The starting design was a 116-residue nanobody modelled against UPF0102 protein DF383_12755, from a Deltaproteobacteria bacterium.

Target sequence: MRENWHNLCKFKHAMKQDTPCWNQAQGRLGESLAKKFLERQGFNVIAERYRSPFGEIDLVAKRGQVLLFVEVKARHGDHFGDALESVTPLKLRHFRKAVLHFLMENPEYQQDYFWELAAAAVRHHGTKTEIELVKILS

Starting nanobody: QVQLQESGGGLVQAGGSLRLSCAASGNTSSDLAFGWYRQAPGKEREFVAGIFDRATLYADSVKGRFTISRDNAKNTVYLQMNSLKPEDTAVYYCAALSVVSRRSYWGQGTQVTVSS

Co-folded model of the target and the binder:
Amino acid sequence: MRENWHNLCKFKHAMKQDTPCWNQAQGRLGESLAKKFLERQGFNVIAERYRSPFGEIDLVAKRGQVLLFVEVKARHGDHFGDALESVTPLKLRHFRKAVLHFLMENPEYQQDYFWELAAAAVRHHGTKTEIELVKILS
Amino acid sequence: QVQLQESGGGLVQAGGSLRLSCAASGNTSSDLAFGWYRQAPGKEREFVAGIFDRATLYADSVKGRFTISRDNAKNTVYLQMNSLKPEDTAVYYCAALSVVSRRSYWGQGTQVTVSS
């Protein structure tokens, strides 16, 4: 590829929203912003896009004895309000299974750590970006 | 809340087989995942095999030689170890994990020694 991701998605003209390239670029931007937010909160991000048979974990982060598993959610505004879906029960089950897979492969985190599951909601308001970390209970 | 008891370890010659058992008792629930781990002297504990929601996973070093299985009626998880090598010598631990309760539980371990 002769151009980086940024140039590819913004090549010459405004990219049509909700294309695969647009959605992939928005997902990666949201993950990068969430990572920087967590780092500013004192977390060390120890894994990104961790793969499991049940799906990916967007970010795994550690601060002291807290191990945080994060799903990044990006809001694309009102372009396709109905195209952005809330986390379904099935998607939550897959996320929990991916977390189990991580913990099984990394036993050093099974003892002496408090496991927290969270969603990082990334919202754009004009030129400003807001990030809210929301615990996923049960 | 969950107690785990491993059994089936022992001394075996290279190329031989052993079956480890992990009996679970206490407040066992359907959300538990089970894993086998091993630790050789002076080394870090490492993942061997896991089972949850009918899915299984294996460390690359044991694929094709070891099989994990679960008998829900007996609350027991097994590790069938075939084609054993001296490098498989370790204390083997059973663990149970729950993301809902956010806890892991560990057994006391059972020694497996593979002689050449």

All structures and outcomes here were computed, with nothing measured in an assay. Residues are numbered sequentially along each chain, not by an antibody scheme.

The nanobody sat across a target helix and its neighbouring loops and strand. In CDR2, F52 lay against target F54, K97, L100 and M104, with binder D53, A55 and L57 alongside. In CDR3, L97 and V99 met largely hydrophobic surface, while R102 and S104 hydrogen-bonded to the target's backbone. Framework residues Y37, F47 and W106 covered target M104, P107, Q110 and Q111.

The first step was D53W, replacing a CDR2 aspartate that touched target K97 and formed a salt bridge with it. Predicted binding was essentially unchanged relative to the start, which remained the running best. The tryptophan rested against target K97 without the charge pairing, so nonpolar contact with the lysine may have made up for the lost bridge.

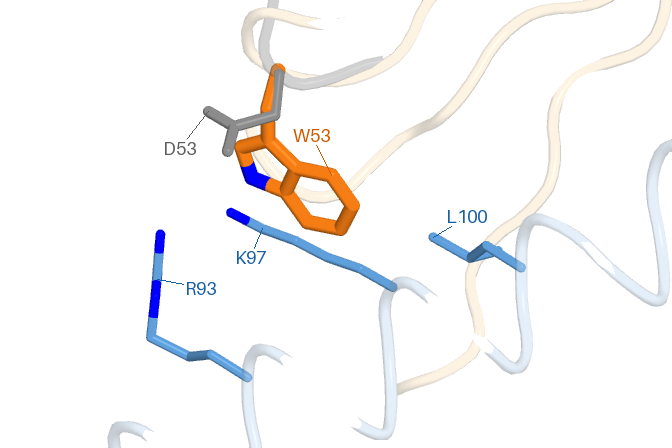
D53W is shown with the old side chain in gray, the new one in orange, and target R93, K97 and L100 in blue. The close-ups each come from a single predicted structure, whose polar contacts are dashed; the text follows the consensus of the predictions, so the two can differ.

Next came A55Y, at a CDR2 alanine that touched only target F54. The change was predicted to be favorable for binding and was carried forward. The tyrosine reached target P53 and H101 as well as F54. Elsewhere, binder A33 met target M104 and binder W106 met target P107, while binder D53 eased off target K97 but kept its salt bridge. The ring probably helped by covering proline and aromatic surface beyond an alanine's reach.

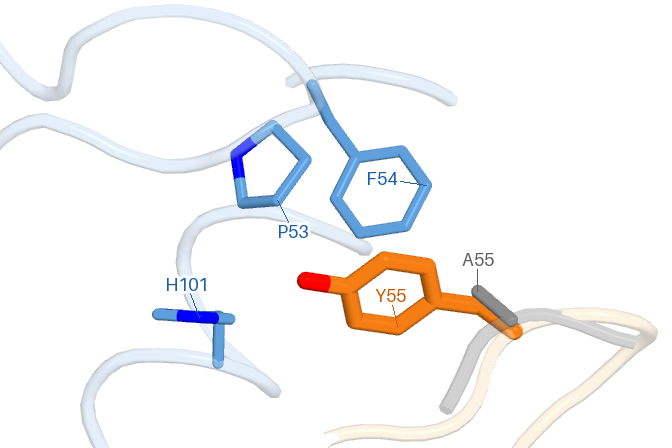
A55Y is shown with target P53, F54 and H101.

In F52G+R103Y, the original phenylalanine lay against target F54, K97, L100 and M104, whereas the arginine only grazed target W115. For this binder, the pair was predicted to hinder binding, and it was dropped. The glycine had no lasting contact, and the new tyrosine stayed peripheral. Binder D53 lost its salt bridge, and binder Y55 traded target P53 for K97. Emptying a hydrophobic site was the likelier cause, though neither change was tried alone.

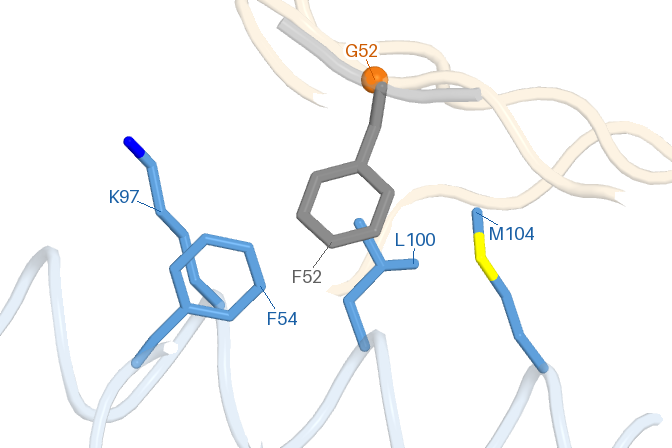
F52G is shown with target F54, K97, L100 and M104.

F52I+V99L changed the same phenylalanine along with a CDR3 valine that touched the target's R96, V99, L100 and L117. Predicted binding improved relative to the running best, and both changes joined A55Y. The isoleucine kept the phenylalanine's partners and added target H101, while the leucine kept the valine's and added target W115. Binder Y55 and R102 gave up their respective packing against those residues, and binder S104 gained a hydrogen bond to target Q110. The new aliphatic side chains may have fitted the surface more closely, but the credit could not be divided.

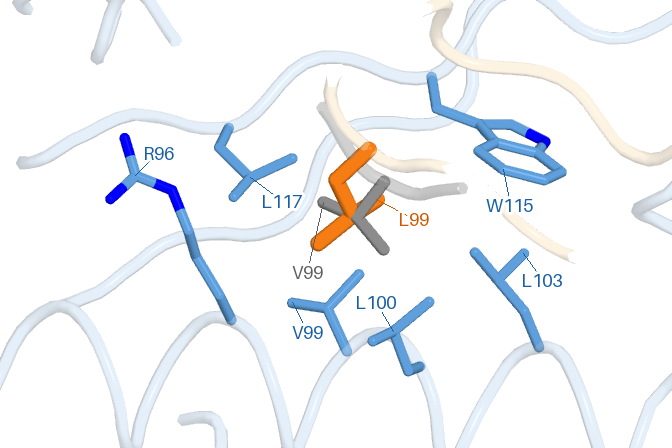
Binder V99L is shown with target R96, V99, L100, L103, W115 and L117.

A33P+F34M altered CDR1, where the alanine touched target L100 and the phenylalanine just brushed target M104. The pair was computed to be neutral for binding and was not kept. Proline and methionine made the same contacts as their predecessors. Binder R102 lost its hydrogen bonds to the backbone of target W115 and I136, which suggested that those bonds contributed little.

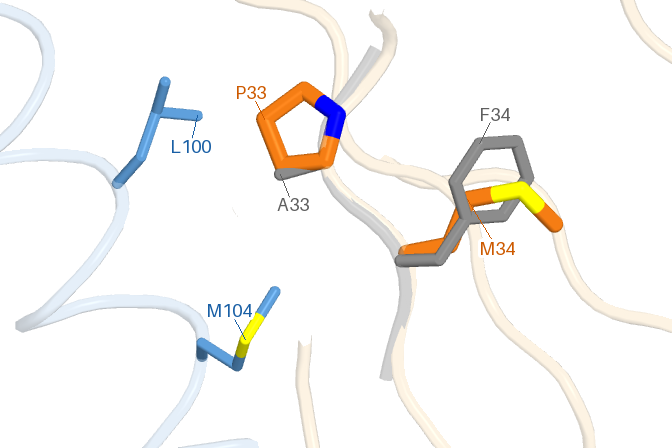
A33P+F34M is shown with target L100 and M104.

F34M+L57F combined that peripheral phenylalanine change with one at a CDR2 leucine lying against target H101 and M104. For this binder, the combination was modelled as binding-neutral, so the running best stood. Binder F57 kept the leucine's partners, M34 stayed marginal, and S104 lost a hydrogen bond to target Q110. The larger ring apparently found nothing more to cover.

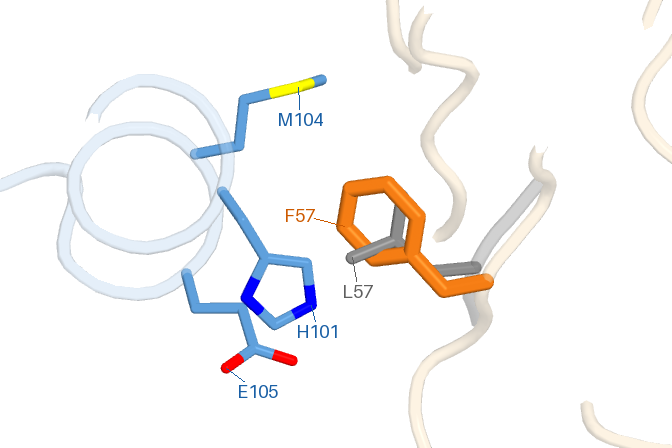
L57F is shown with target H101, M104 and E105.

R102K replaced the CDR3 arginine that formed a salt bridge with target E116 and hydrogen-bonded to the backbone of target W115 and I136. Predicted binding stayed level with the running best, which was retained. The lysine kept the bridge, lost the backbone bonds and sat near the like charge of target K135. Either positive side chain seemed adequate here.

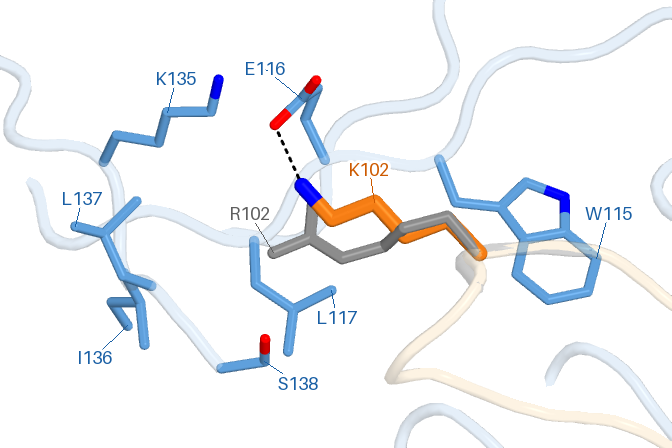
R102K is shown with target W115, E116, K135 and I136 and their neighbours.

In Y55R+R103K, the outgoing tyrosine rested on target P53 and F54, and the outgoing arginine hardly reached target W115. The step was predicted to be neutral for binding and was set aside. Binder R55 covered the same loop residues, K103 remained at the edge, and L57 lost touch with target M104. Arginine's long chain and flat end can mimic a ring, so reach may have mattered more than aromaticity at binder position 55.

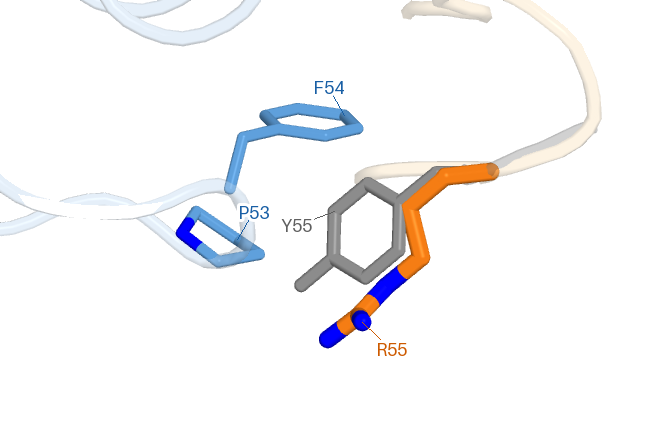
Y55R is shown with target P53 and F54.

L57F+R102K revisited the leucine on target H101 and M104 and the arginine bonded to target W115, E116 and I136. For this binder, the pair made little predicted difference and was not adopted. The phenylalanine kept the leucine's contacts, and the lysine held only the salt bridge. Binder A33 gained target M104 and binder L97 gained target W115. Both replacements probably preserved the chemistry their sites needed.

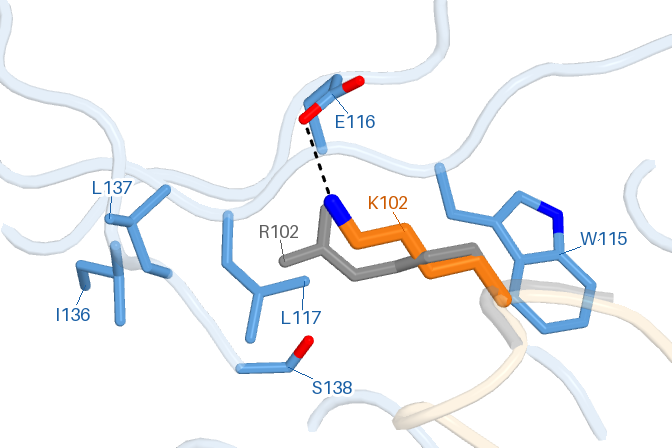
R102K is shown with target W115, E116, L117, I136, L137 and S138.

L97G removed a CDR3 side chain nestled among target L100, L103, M104 and Q110. Predicted binding weakened relative to the running best, so the leucine stayed. The glycine only skimmed target L100, and binder S104 lost a hydrogen bond to target Q110. The likely cost was a gap over the helix's hydrophobic face, perhaps with a looser loop as well.

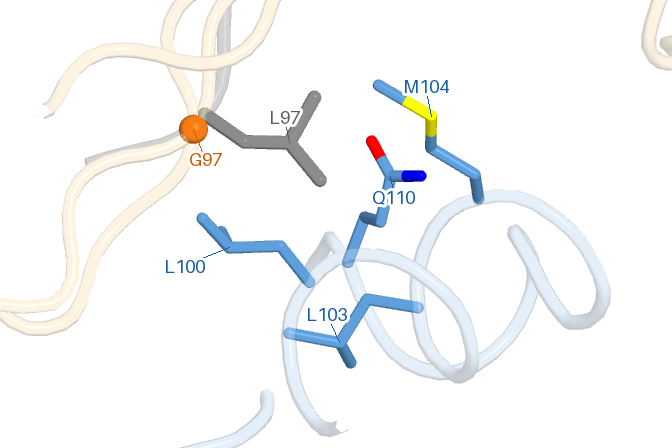
L97G is shown with target L100, L103, M104 and Q110.

S104A changed the CDR3 serine that touched target Q110 and hydrogen-bonded to its backbone and side chain. It was neutral for binding in the prediction and was not carried forward. The alanine lost those bonds but lay against target Q110 and W115, while binder R102 lost its bond to target I136. Nonpolar contact may have compensated, or the serine's bonds may have offered little over bonds to water.

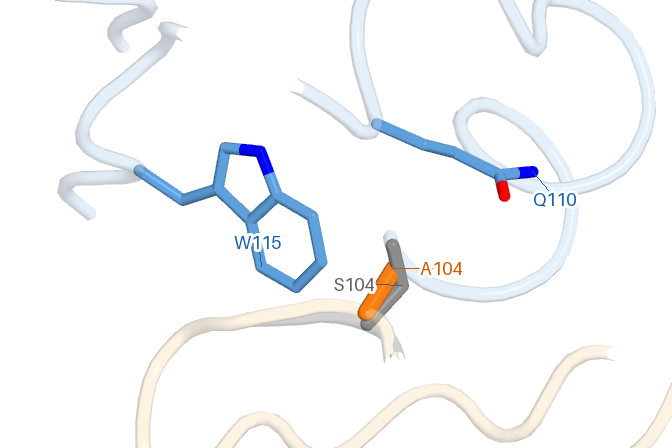
S104A is shown with target Q110 and W115.

F34M was then made alone, at the phenylalanine that brushed target M104. For this binder, it was computed to be binding-neutral, leaving the running best in place. The methionine was just as marginal, which probably explained the result. Binder L97 slipped from target L100 and binder S104 lost a hydrogen bond to target Q110, at no evident cost.

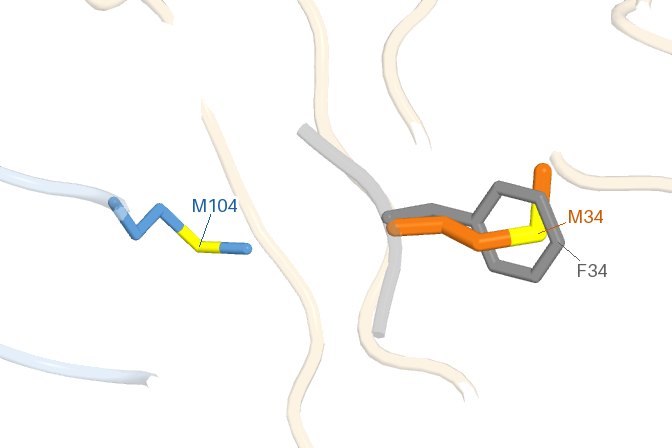
F34M is shown with target M104.

L57F was also made alone, replacing the leucine against target H101 and M104. Modelled binding was about the same as for the running best, and the leucine was retained. The ring met the same residues, and binder L97 picked up target W115. As the paired steps had suggested, either hydrophobic side chain appeared to serve.

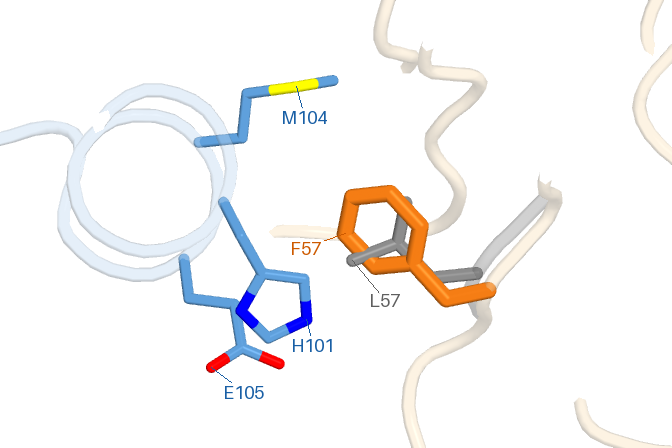
L57F is shown beside target H101, M104 and E105.

S98L+S104N replaced two CDR3 serines, the first scarcely touching target W115 and the second hydrogen-bonded to target Q110. The pair was predicted to be strongly unfavorable for binding and was discarded. The leucine remained marginal. The asparagine kept the contact and backbone bond with target Q110 but not the side-chain bond, and binder R102 lost its backbone bonds. Similar losses had been tolerated earlier, so the contacts did not explain so large a drop. Added bulk at either position may have strained the loop.

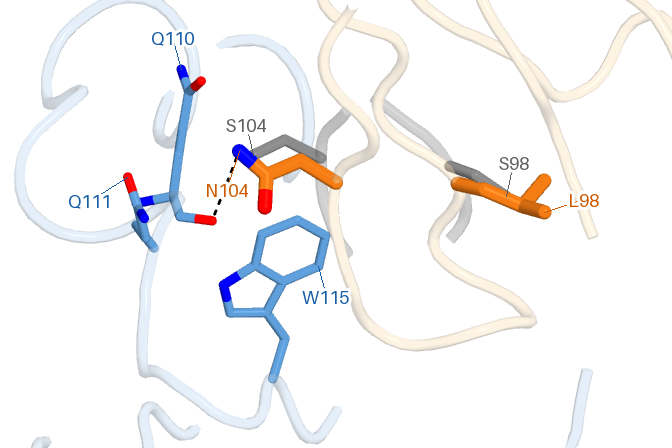
S98L+S104N is shown with target Q110, Q111 and W115.

G50N+I51V changed adjacent CDR2 residues that each made only glancing contact with target M104. For this binder, the step was expected to hinder binding, and it was not kept. The asparagine pressed against target M104, while the valine had no stable partner. Binder F47 and L57 lost target M104 and binder Y55 lost target P53, although binder A33 and L97 gained contacts. The polar asparagine may have crowded better partners off the methionine, but its effect was not isolated.

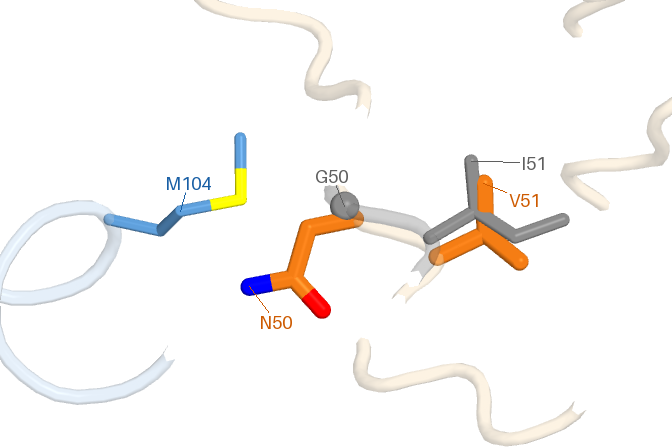
G50N+I51V is shown with target M104.

I52E put a glutamate where the isoleucine touched target F54, K97, L100, H101 and M104. Predicted binding weakened relative to the running best, and the isoleucine stayed. The glutamate lost target H101 and M104, and it touched target K97 without forming a salt bridge. Binder L97 also lost target L100, and binder S104 lost a hydrogen bond. Together with the earlier glycine variant, this suggested a site that needed nonpolar bulk and repaid a buried charge poorly.

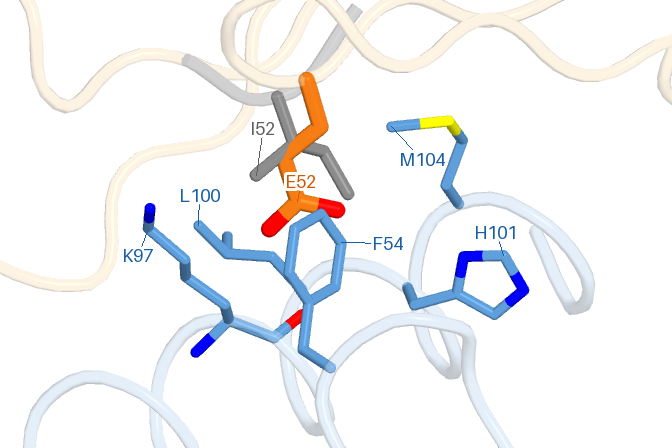
I52E is shown with target F54, K97, L100, H101 and M104.

The best design overall carried F52I+A55Y+V99L. It was predicted to bind far better than the start, and its interface was modelled with confidence.

Final nanobody: QVQLQESGGGLVQAGGSLRLSCAASGNTSSDLAFGWYRQAPGKEREFVAGIIDRYTLYADSVKGRFTISRDNAKNTVYLQMNSLKPEDTAVYYCAALSLVSRRSYWGQGTQVTVSS

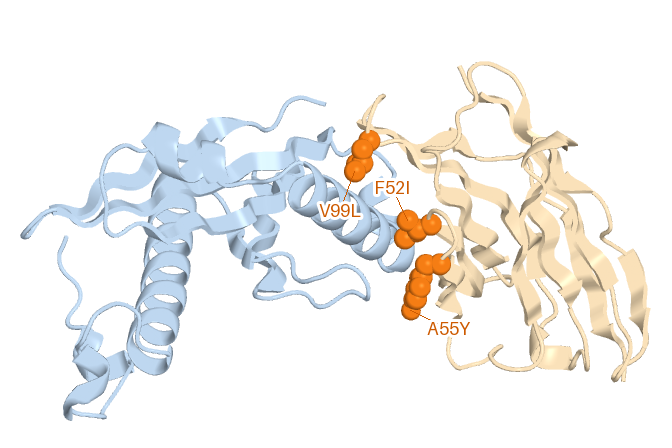
The final complex is shown with the target in pale blue, the binder in pale orange and the side chains that differ from the start as orange spheres.

Against this target, the predictions favored hydrophobic cover of the helix face around L100 and M104, extended toward F54 and W115. On the binder, that meant isoleucine at 52, leucines at 97 and 99, and a side chain at 55 long enough to span target P53 and F54, such as tyrosine or arginine. Leucine or phenylalanine served at binder 57, and arginine or lysine at binder 102, opposite target E116. Framework Y37, F47 and W106 also lined the interface but were never varied.

Individual polar bonds from binder positions 53, 102 and 104 appeared replaceable. The predictions disfavored glycine at binder 97 and glutamate at binder 52. They also went against the paired changes that emptied position 52 or put asparagine at 50, and most strongly against enlarging the binder's serines at 98 and 104 together.